Scientist: The target is the TnpV protein from Bacillota: MMELTYTMQGDYLIPDLALQEEEIHIGKYGMLRRTFLKNHRKGTYASLMMSGKLNSHLMEIDRIAKERIETITTKLLENNPAPDKAIDPMGWTGHMNNLRHSAEESVLTELVYS

The starting antibody Fv, numbered sequentially along each chain, is: VH: EVQLQESGPSLVKPSQTLSLTCSVTGDSLFDIHQSWIRKFPGNKLEYMGYIFLSGTTNYHPSLKSRISITRDTSKNQHYLQLSSVTTEDTATYYCANLLDGYWGEGTLVTVSA VL: DIVLTQSPATLSVTPGDSVSLSCRASQSIGYALHWYQQKSHESPRLLIKYASILESGIPSRFSGSGSGTDFTLSINSVETEDFGMYFCQQSKSGLYTFGGGTKLEIK

Folding the sequences together gives this model.
């Protein structure tokens, strides 16, 4: 049985589990974006925080990044086929990881670290 | 479908500030990544910089002391300012969304006395 | 800066010829290379993204290949509307750069 705990936020008592769920909704690329802004774009970070738009921005970046990575990886695979998985399973895994890593690097540069 | 259009003066005197406007119509994706590129005589393209969805900017190091890219999202416009121009800044200036491959028509800016 | 070196500077061909244009990056850029066509008095037109992905509406006679540092744009059976300038552009770095261009002209 999970123990429910609470934190005071202004005049309201908010369950701690709800706060953890909001961090989960930001996602991997949203979290990377937050770290990037906090460390390298402090003025923008402060502006988004003060306007109340930080979390919505991070969630939007995460969503767009995931969509673009999947699209780019899929299209790269169509034009750069993998070795036959049954014949060369390690070659297949390496190829697929390389394509996804390349797509991810592009999306990080283009969206997350912009 | 997205359309971009550059506007501003076609003639600027040396030492003045070149100011251009990019007007965007169509898709709300305009805000994601908006770039300025210029083409010199002799067909050389130079990436000048961008403004991103969050308002963050990134500028070519050779221009960093002279360039400013800003936006007004309520008007669907973004702006280029290049200060202290010389005749070497004479070029055709383009606004573009390079992520999706949309370019404006370009505007020739001549810097001369 | 990531320098993109295009070769040849000029390529003179007869319509119907098949050609290849080269772009070489000064460091590895993975697949983050894009190809543009620019005809006289027109804006650049995106042909290929991420080395090999053909943009919608671009004829299938255009294709791209390569990764890392060496990239090729190929045109199978050049048509008269294909003459003009061709540029490569990298997006590996947040400071994007363009190649010097290849002029495709009628022989």
């Amino acid at each position: 049985m999970m123990e429910l705990t609470y934190t005071m936020q202004g005049d309201y008592l908010i369950p701690d589990l709800a706060l953890q769920e909001e961090e989960i909704h930001i996602g991997k690329y949203g979290m990377l974006r937050r770290t990037f802004l906090k460390n390298h774009r402090k003025g923008t970070y402060a502006s988004l925080m003060m306007s109340g738009k930080l979390n919505s921005h991070l969630m939007e970046i995460d969503r767009i990044a995931k969509e673009r990575i999947e699209t780019i990886t899929t299209k790269l695979l169509e034009n750069n086929p993998a070795p036959d998985k049954a014949i060369d399973p390690m070659g297949w895994t390496g190829h697929m990881n390389n394509l996804r890593h390349s797509a991810e690097e592009s999306v990080l540069t283009e969206l997350v670290y912009s | 479908e997205v359309q971009l259009q550059e506007s501003g003066p076609s003639l600027v005197k040396p030492s003045q500030t070149l100011s251009l406007t990019c007007s965007v119509t169509g898709d709300s994706l305009f805000d994601i990544h908006q770039s300025w590129i210029r083409k010199f005589p002799g067909n050389k393209l130079e990436y000048m910089g961008y403004i991103f969805l969050s308002g963050t900017t990134n500028y070519h190091p050779s221009l960093k002391s002279r360039i400013s890219i800003t936006r007004d999202t309520s008007k669907n416009q973004h702006y280029l300012q290049l200060s202290s121009v010389t005749t070497e800044d004479t070029a055709t200036y383009y606004c573009a969304n390079l992520l999706d491959g949309y370019w404006g028509e370009g505007t020739l800016v001549t810097v001369s006395a | 800066d990531i320098v993109l070196t295009q070769s040849p500077a000029t390529l003179s061909v007869t319509p119907g010829d098949s050609v290849s244009l080269s772009c070489r990056a000064s460091q590895s850029i993975g697949y983050a290379l894009h190809w543009y066509q620019q005809k006289s008095h027109e804006s650049p037109r995106l042909l290929i993204k991420y080395a090999s992905i053909l943009e919608s509406g671009i004829p299938s006679r255009f294709s791209g290949s390569g990764s890392g540092t060496d990239f090729t744009l190929s045109i199978n059976s050049v048509e008269t509307e294909d003459f003009g300038m061709y540029f490569c552009q990298q997006s590996k770095s947040g400071l994007y750069t363009f190649g010097g261009g290849t002029k495709l002209e009628i022989k």

Colleague: All structures and outcomes here come from computational prediction, so real binding may differ.

Scientist: What happens in the first step, VL Y31R/Y96F?

Colleague: It scores far below the starting design, which remains our reference. VL Y31 rests against target L76, L99 and S102, while VL Y96 only grazes target E110. The variant cannot be placed reliably. A charged arginine may suit that leucine-rich patch poorly, but the two mutations cannot be separated.

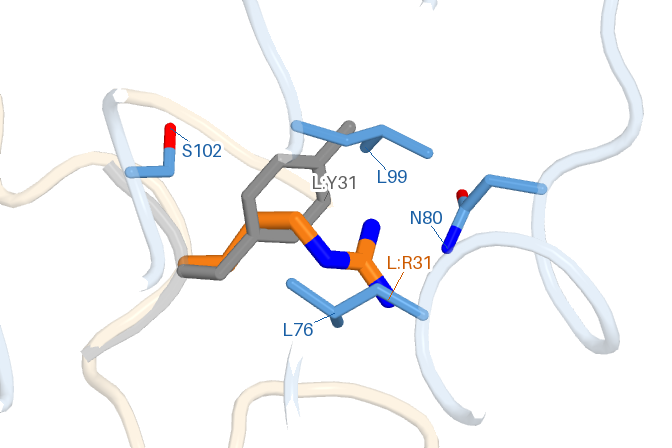
VL Y31R is overlaid on the earlier pose near target L76, L99 and S102, with the old side chain gray, the new one orange and target residues blue. Throughout, dashed lines are the polar contacts of just the one model drawn; the text follows the consensus of the predictions, so the two can differ.

Scientist: And VL A32M/S91I?

Colleague: Computed binding drops sharply, and the pose becomes uncertain. In the reference, VL A32 just reaches target S106, and VL S91 hydrogen-bonds to target E110. Isoleucine cannot make that bond, and two larger hydrophobic side chains may crowd this polar spot.

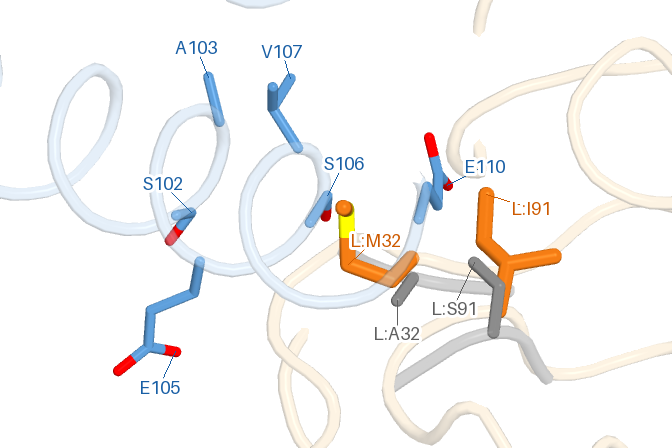
VL A32M/S91I is overlaid on the earlier pose near target S106 and E110.

Scientist: What about VH H33K with VL K92R?

Colleague: Predicted binding is improved, and this becomes the reference. VH H33 hardly meets the target, whereas the lysine hydrogen-bonds to target S114 and the backbone of E110. VL R92 preserves the salt bridge to target E105 and the backbone hydrogen bond to T109. The new bonds suggest that the long, flexible VH lysine helps, though neither mutation is tested alone.

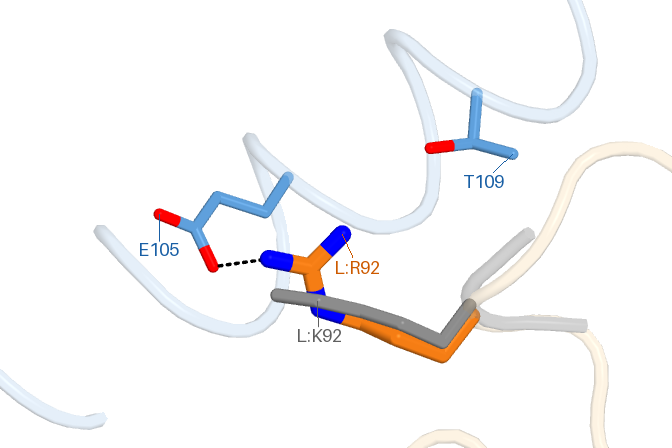
VL K92R is shown with target E105 and T109.

Scientist: Next is VH Y50D/L53Y, both in CDR-H2.

Colleague: The modelled interaction gets weaker. VH Y50 lies against target S114, and VH L53 brushes H57 and E60, but neither replacement holds a steady contact. VH T56 also loses target T44 and its bond to the S114 backbone. Although VH L99 picks up target R68, the CDR-H2 loop appears to loosen.

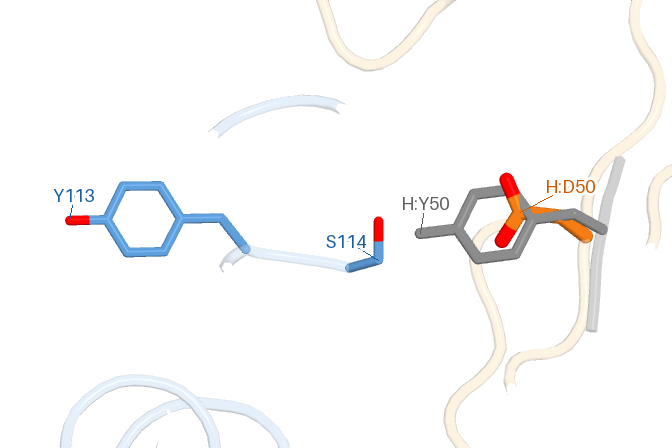
VH Y50D is shown with target Y113 and S114.

Scientist: How does VH Y50T/L53F fare at the same positions?

Colleague: It scores far below the reference, with no dependable placement from which to read new contacts. Both pairs remove the VH Y50 ring beside target S114, a possible common cause, but both also enlarge VH L53.

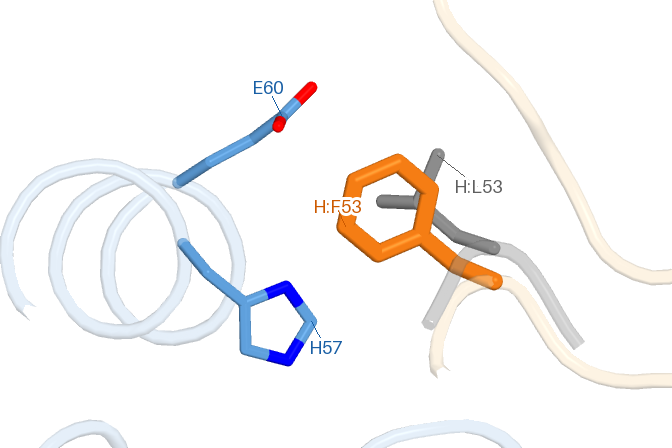
VH L53F is overlaid on the earlier pose near target H57 and E60.

Scientist: Suppose we combine VH K33Y and VL Y31Q.

Colleague: That is predicted to be strongly deleterious, and the binding geometry is unresolved. It removes the VH lysine that bonds to target E110 and S114, and puts a polar amide where VL Y31 meets target L76 and L99. Either could be costly.

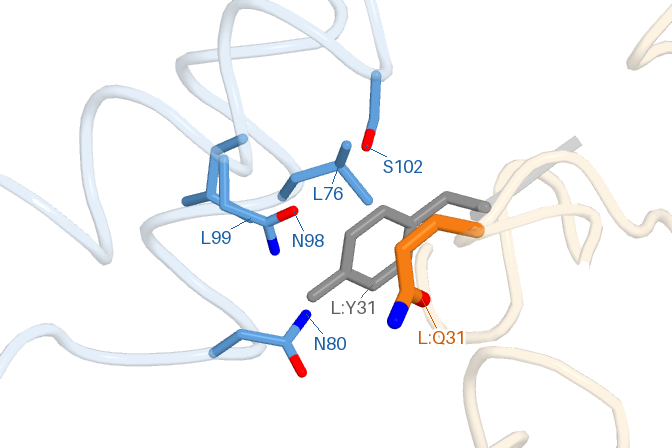
VL Y31Q is overlaid on the earlier pose near target L76, L99 and S102.

Scientist: What does VL G30V/I53T do?

Colleague: Predicted binding is greatly reduced, and no clear pose emerges. VL G30 has no lasting target contact, while VL I53 leans on target K75. Threonine offers less hydrophobic surface, and valine could strain a loop shaped around glycine, but the contacts alone do not explain so large a drop.

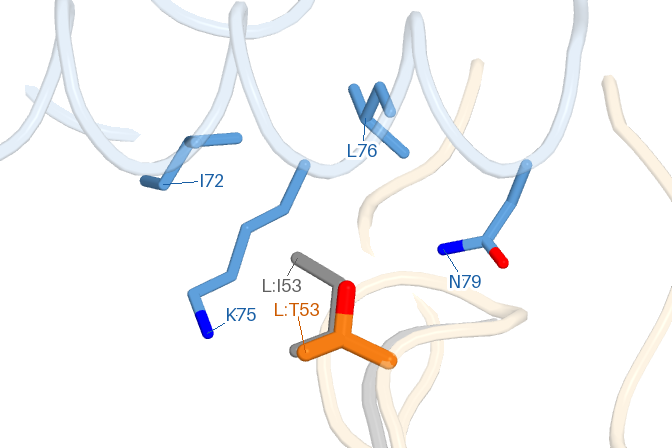
VL I53T is overlaid on the earlier pose near target I72, K75 and L76.

Scientist: And VH D100M together with VL Y50K?

Colleague: Computed binding goes down steeply, leaving the arrangement of the complex in doubt. In the reference, VH D100 forms a salt bridge with target R68, and VL Y50 touches I72 and E110 while hydrogen-bonding to the latter. Methionine has no charge to offer, and lysine lacks the broad ring, so two anchors are probably disturbed at once.

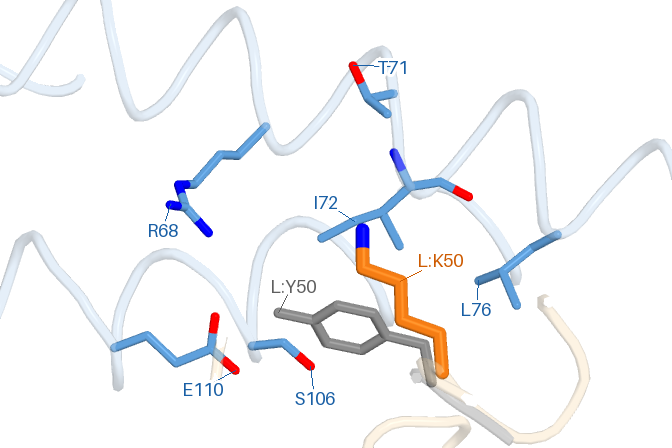
VL Y50K is overlaid on the earlier pose near target R68, I72 and E110.

Scientist: The next step is VH S54D with VL A32N.

Colleague: This scores above the reference and replaces it. At VH 54, a hydrogen bond to target R33 becomes a salt bridge, and the aspartate also contacts T44 and hydrogen-bonds to H57. VL N32 bonds to target S106, T109 and E110, where alanine only skimmed S106. VH T56 trades its bond to the target S114 backbone for one to T44, and VL Y31 loses target L76. Both new side chains seem well matched to their polar surroundings, so I cannot credit just one.

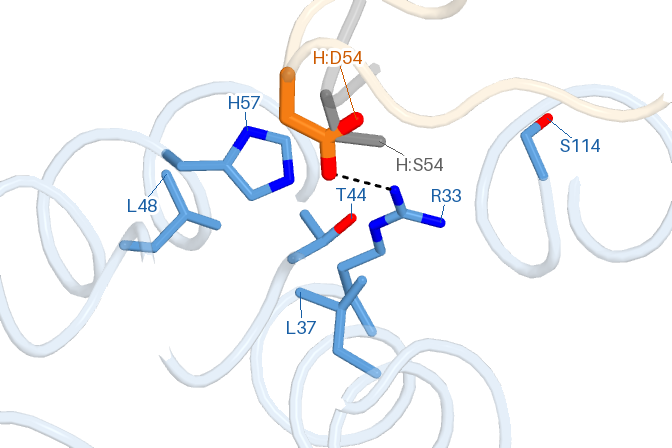
VH S54D is shown with target R33, T44 and H57.

Scientist: What about VH F52L alone?

Colleague: The modelled interaction gets much weaker. VH F52 nestles among target R33, I61, L111 and S114, while leucine only grazes R41 and S114. VH K33 and Y50 lose their contacts with target S114, and VH D54 loses its bond to H57. The aromatic ring apparently fills this site and steadies its neighbours.

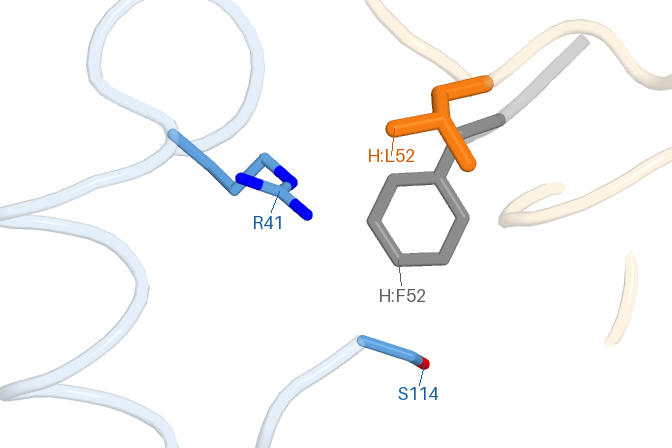
VH F52L is shown with target R41 and S114, with the old binder overlaid on the new pose.

Scientist: And VH L53F on its own?

Colleague: Predicted binding is essentially unchanged, so leucine stays. It contacts target E60, and phenylalanine extends that to H57 and I61 without a clear benefit. This hints that Y50T caused the trouble in the earlier pair, although the reference has changed since then.

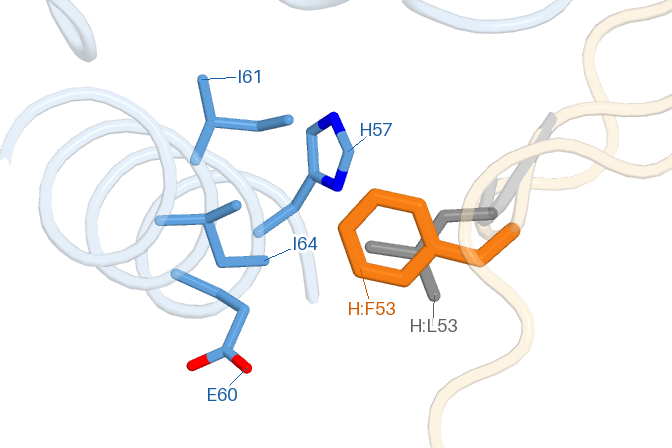
VH L53F is shown with target H57, E60 and I61.

Scientist: How about VL Y31L?

Colleague: It is predicted to be beneficial and is carried forward. By now the tyrosine rests only on target S102, whereas leucine reaches L76. VL N32 gains a bond to the target S106 backbone, though VH Y50, F52 and D54 each lose a contact. A compact hydrophobic side chain seems to suit target L76, which also fits the poor results for the pairs containing arginine or glutamine here.

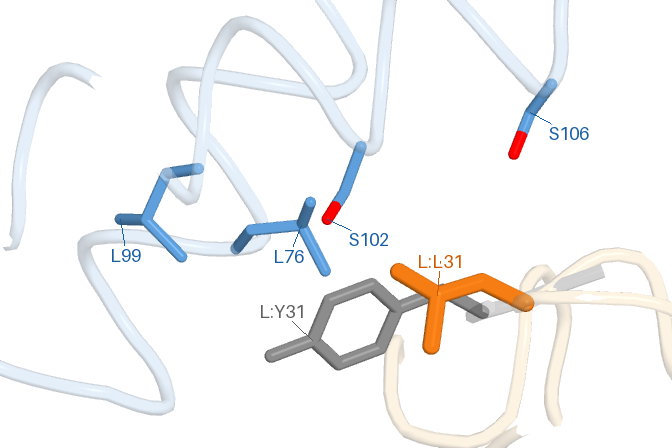
VL Y31L is shown with target L76, L99 and S102.

Scientist: What follows from VL R92M?

Colleague: Computed binding goes down. The arginine lies along target E105 and T109 and forms a salt bridge with E105, while methionine scarcely reaches either. VL N32 also loses its bonds to target E110 and the S106 backbone. Since lysine makes the salt bridge too, positive charge probably matters more than length alone.

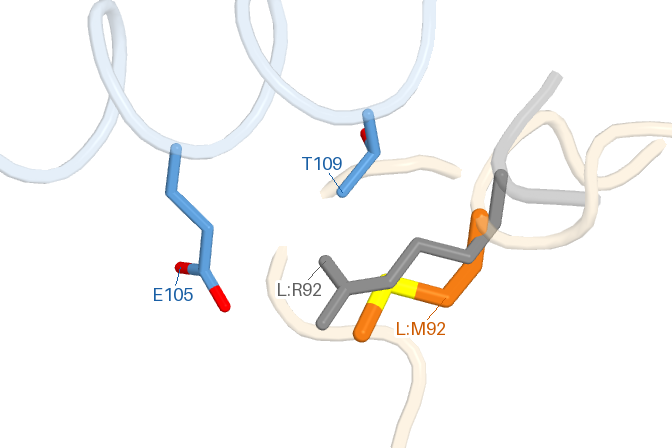
VL R92M is shown with target E105 and T109.

Scientist: And VH F30R, in CDR-H1?

Colleague: It scores about level with the reference and is not kept. The phenylalanine has only a glancing contact with target I64, and arginine instead forms a salt bridge with E60. Perhaps that pairing gains little over the interactions both charges already have with water.

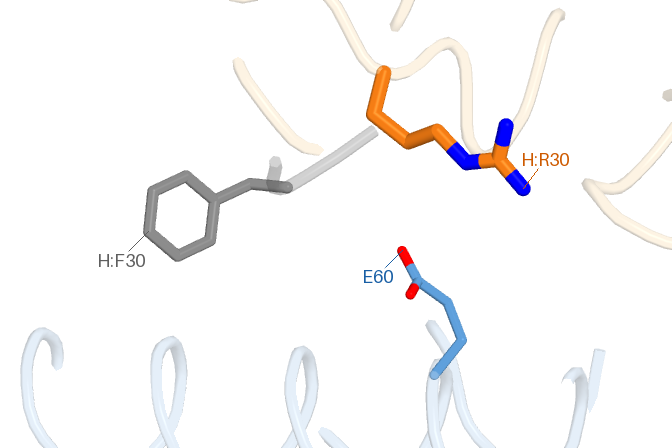
VH F30R is shown with target E60, with the old binder overlaid on the new pose.

Scientist: What does VH F52Y give?

Colleague: It is predicted to be neutral, so phenylalanine remains. Tyrosine keeps the contacts with target L111 and S114 and adds a hydrogen bond to the L111 backbone, but loses I61. These changes may cancel, and the result supports a role for the ring.

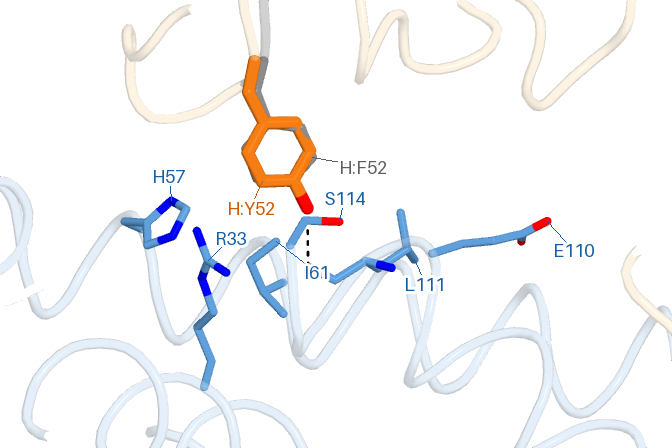
VH F52Y is shown with target I61, L111 and S114.

Scientist: What about VH L29R?

Colleague: Computed binding holds roughly steady, and the reference stands. Neither side chain engages the target consistently, which probably explains the tolerance. Small shifts elsewhere, including a hydrogen bond from VH Y50 to target R41, bring no net gain.

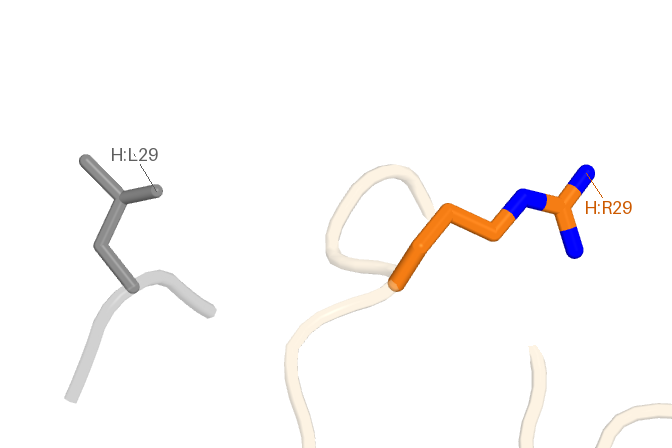
VH L29R is shown with the old binder overlaid on the new pose and no target residue close enough to draw.

Scientist: And VH F52W with VL S91K?

Colleague: Predicted binding is heavily reduced. Tryptophan retains target I61 and L111 but loses S114. VL K91 replaces the serine's hydrogen bond to target E110 with a salt bridge, yet VH K33 and VL N32 both lose their bonds to that residue, and VH L53 loses target E60. The lysine may disrupt the network around E110, or the larger ring may shift the fit.

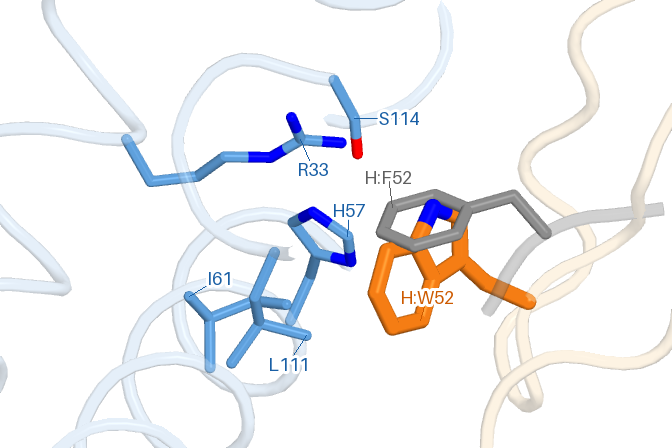
VH F52W is shown with target I61, L111 and S114.

Scientist: Which design comes out best overall?

Colleague: The one carrying VH H33K/S54D and VL Y31L/A32N/K92R. It scores far above the start, with a confidently predicted interface. Its sequence is: VH: EVQLQESGPSLVKPSQTLSLTCSVTGDSLFDIKQSWIRKFPGNKLEYMGYIFLDGTTNYHPSLKSRISITRDTSKNQHYLQLSSVTTEDTATYYCANLLDGYWGEGTLVTVSA VL: DIVLTQSPATLSVTPGDSVSLSCRASQSIGLNLHWYQQKSHESPRLLIKYASILESGIPSRFSGSGSGTDFTLSINSVETEDFGMYFCQQSRSGLYTFGGGTKLEIK

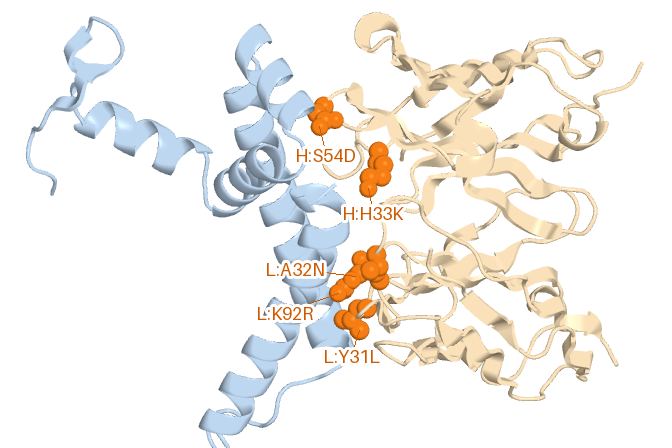
The final complex has the target in pale blue, the binder in pale orange and side chains that differ from the start as orange spheres.

Scientist: So what does this target want from a binder?

Colleague: The predictions favor a polar network around target E110, supplied by VH K33 and VL N32, Y50 and S91, with N32 also bonding to target S106. Around it they favor complementary charges: VH D54 for target R33, VH D100 for R68, and a basic residue at VL 92 for E105. They also favor phenylalanine or tyrosine at VH 52 against target L111 and S114, leucine at VL 31 against L76, and keeping VL I53 beside I72, K75 and L76.

The clearest things to avoid are leucine at VH 52 and losing the charge at VL 92. Small replacements for VH Y50, bulky residues at VL 91, polar ones at VL 31, and changes to VH D100 or VL Y50 also look risky, though that evidence comes from paired mutations. Extra contacts at VH 30 or 53 bring no clear predicted benefit.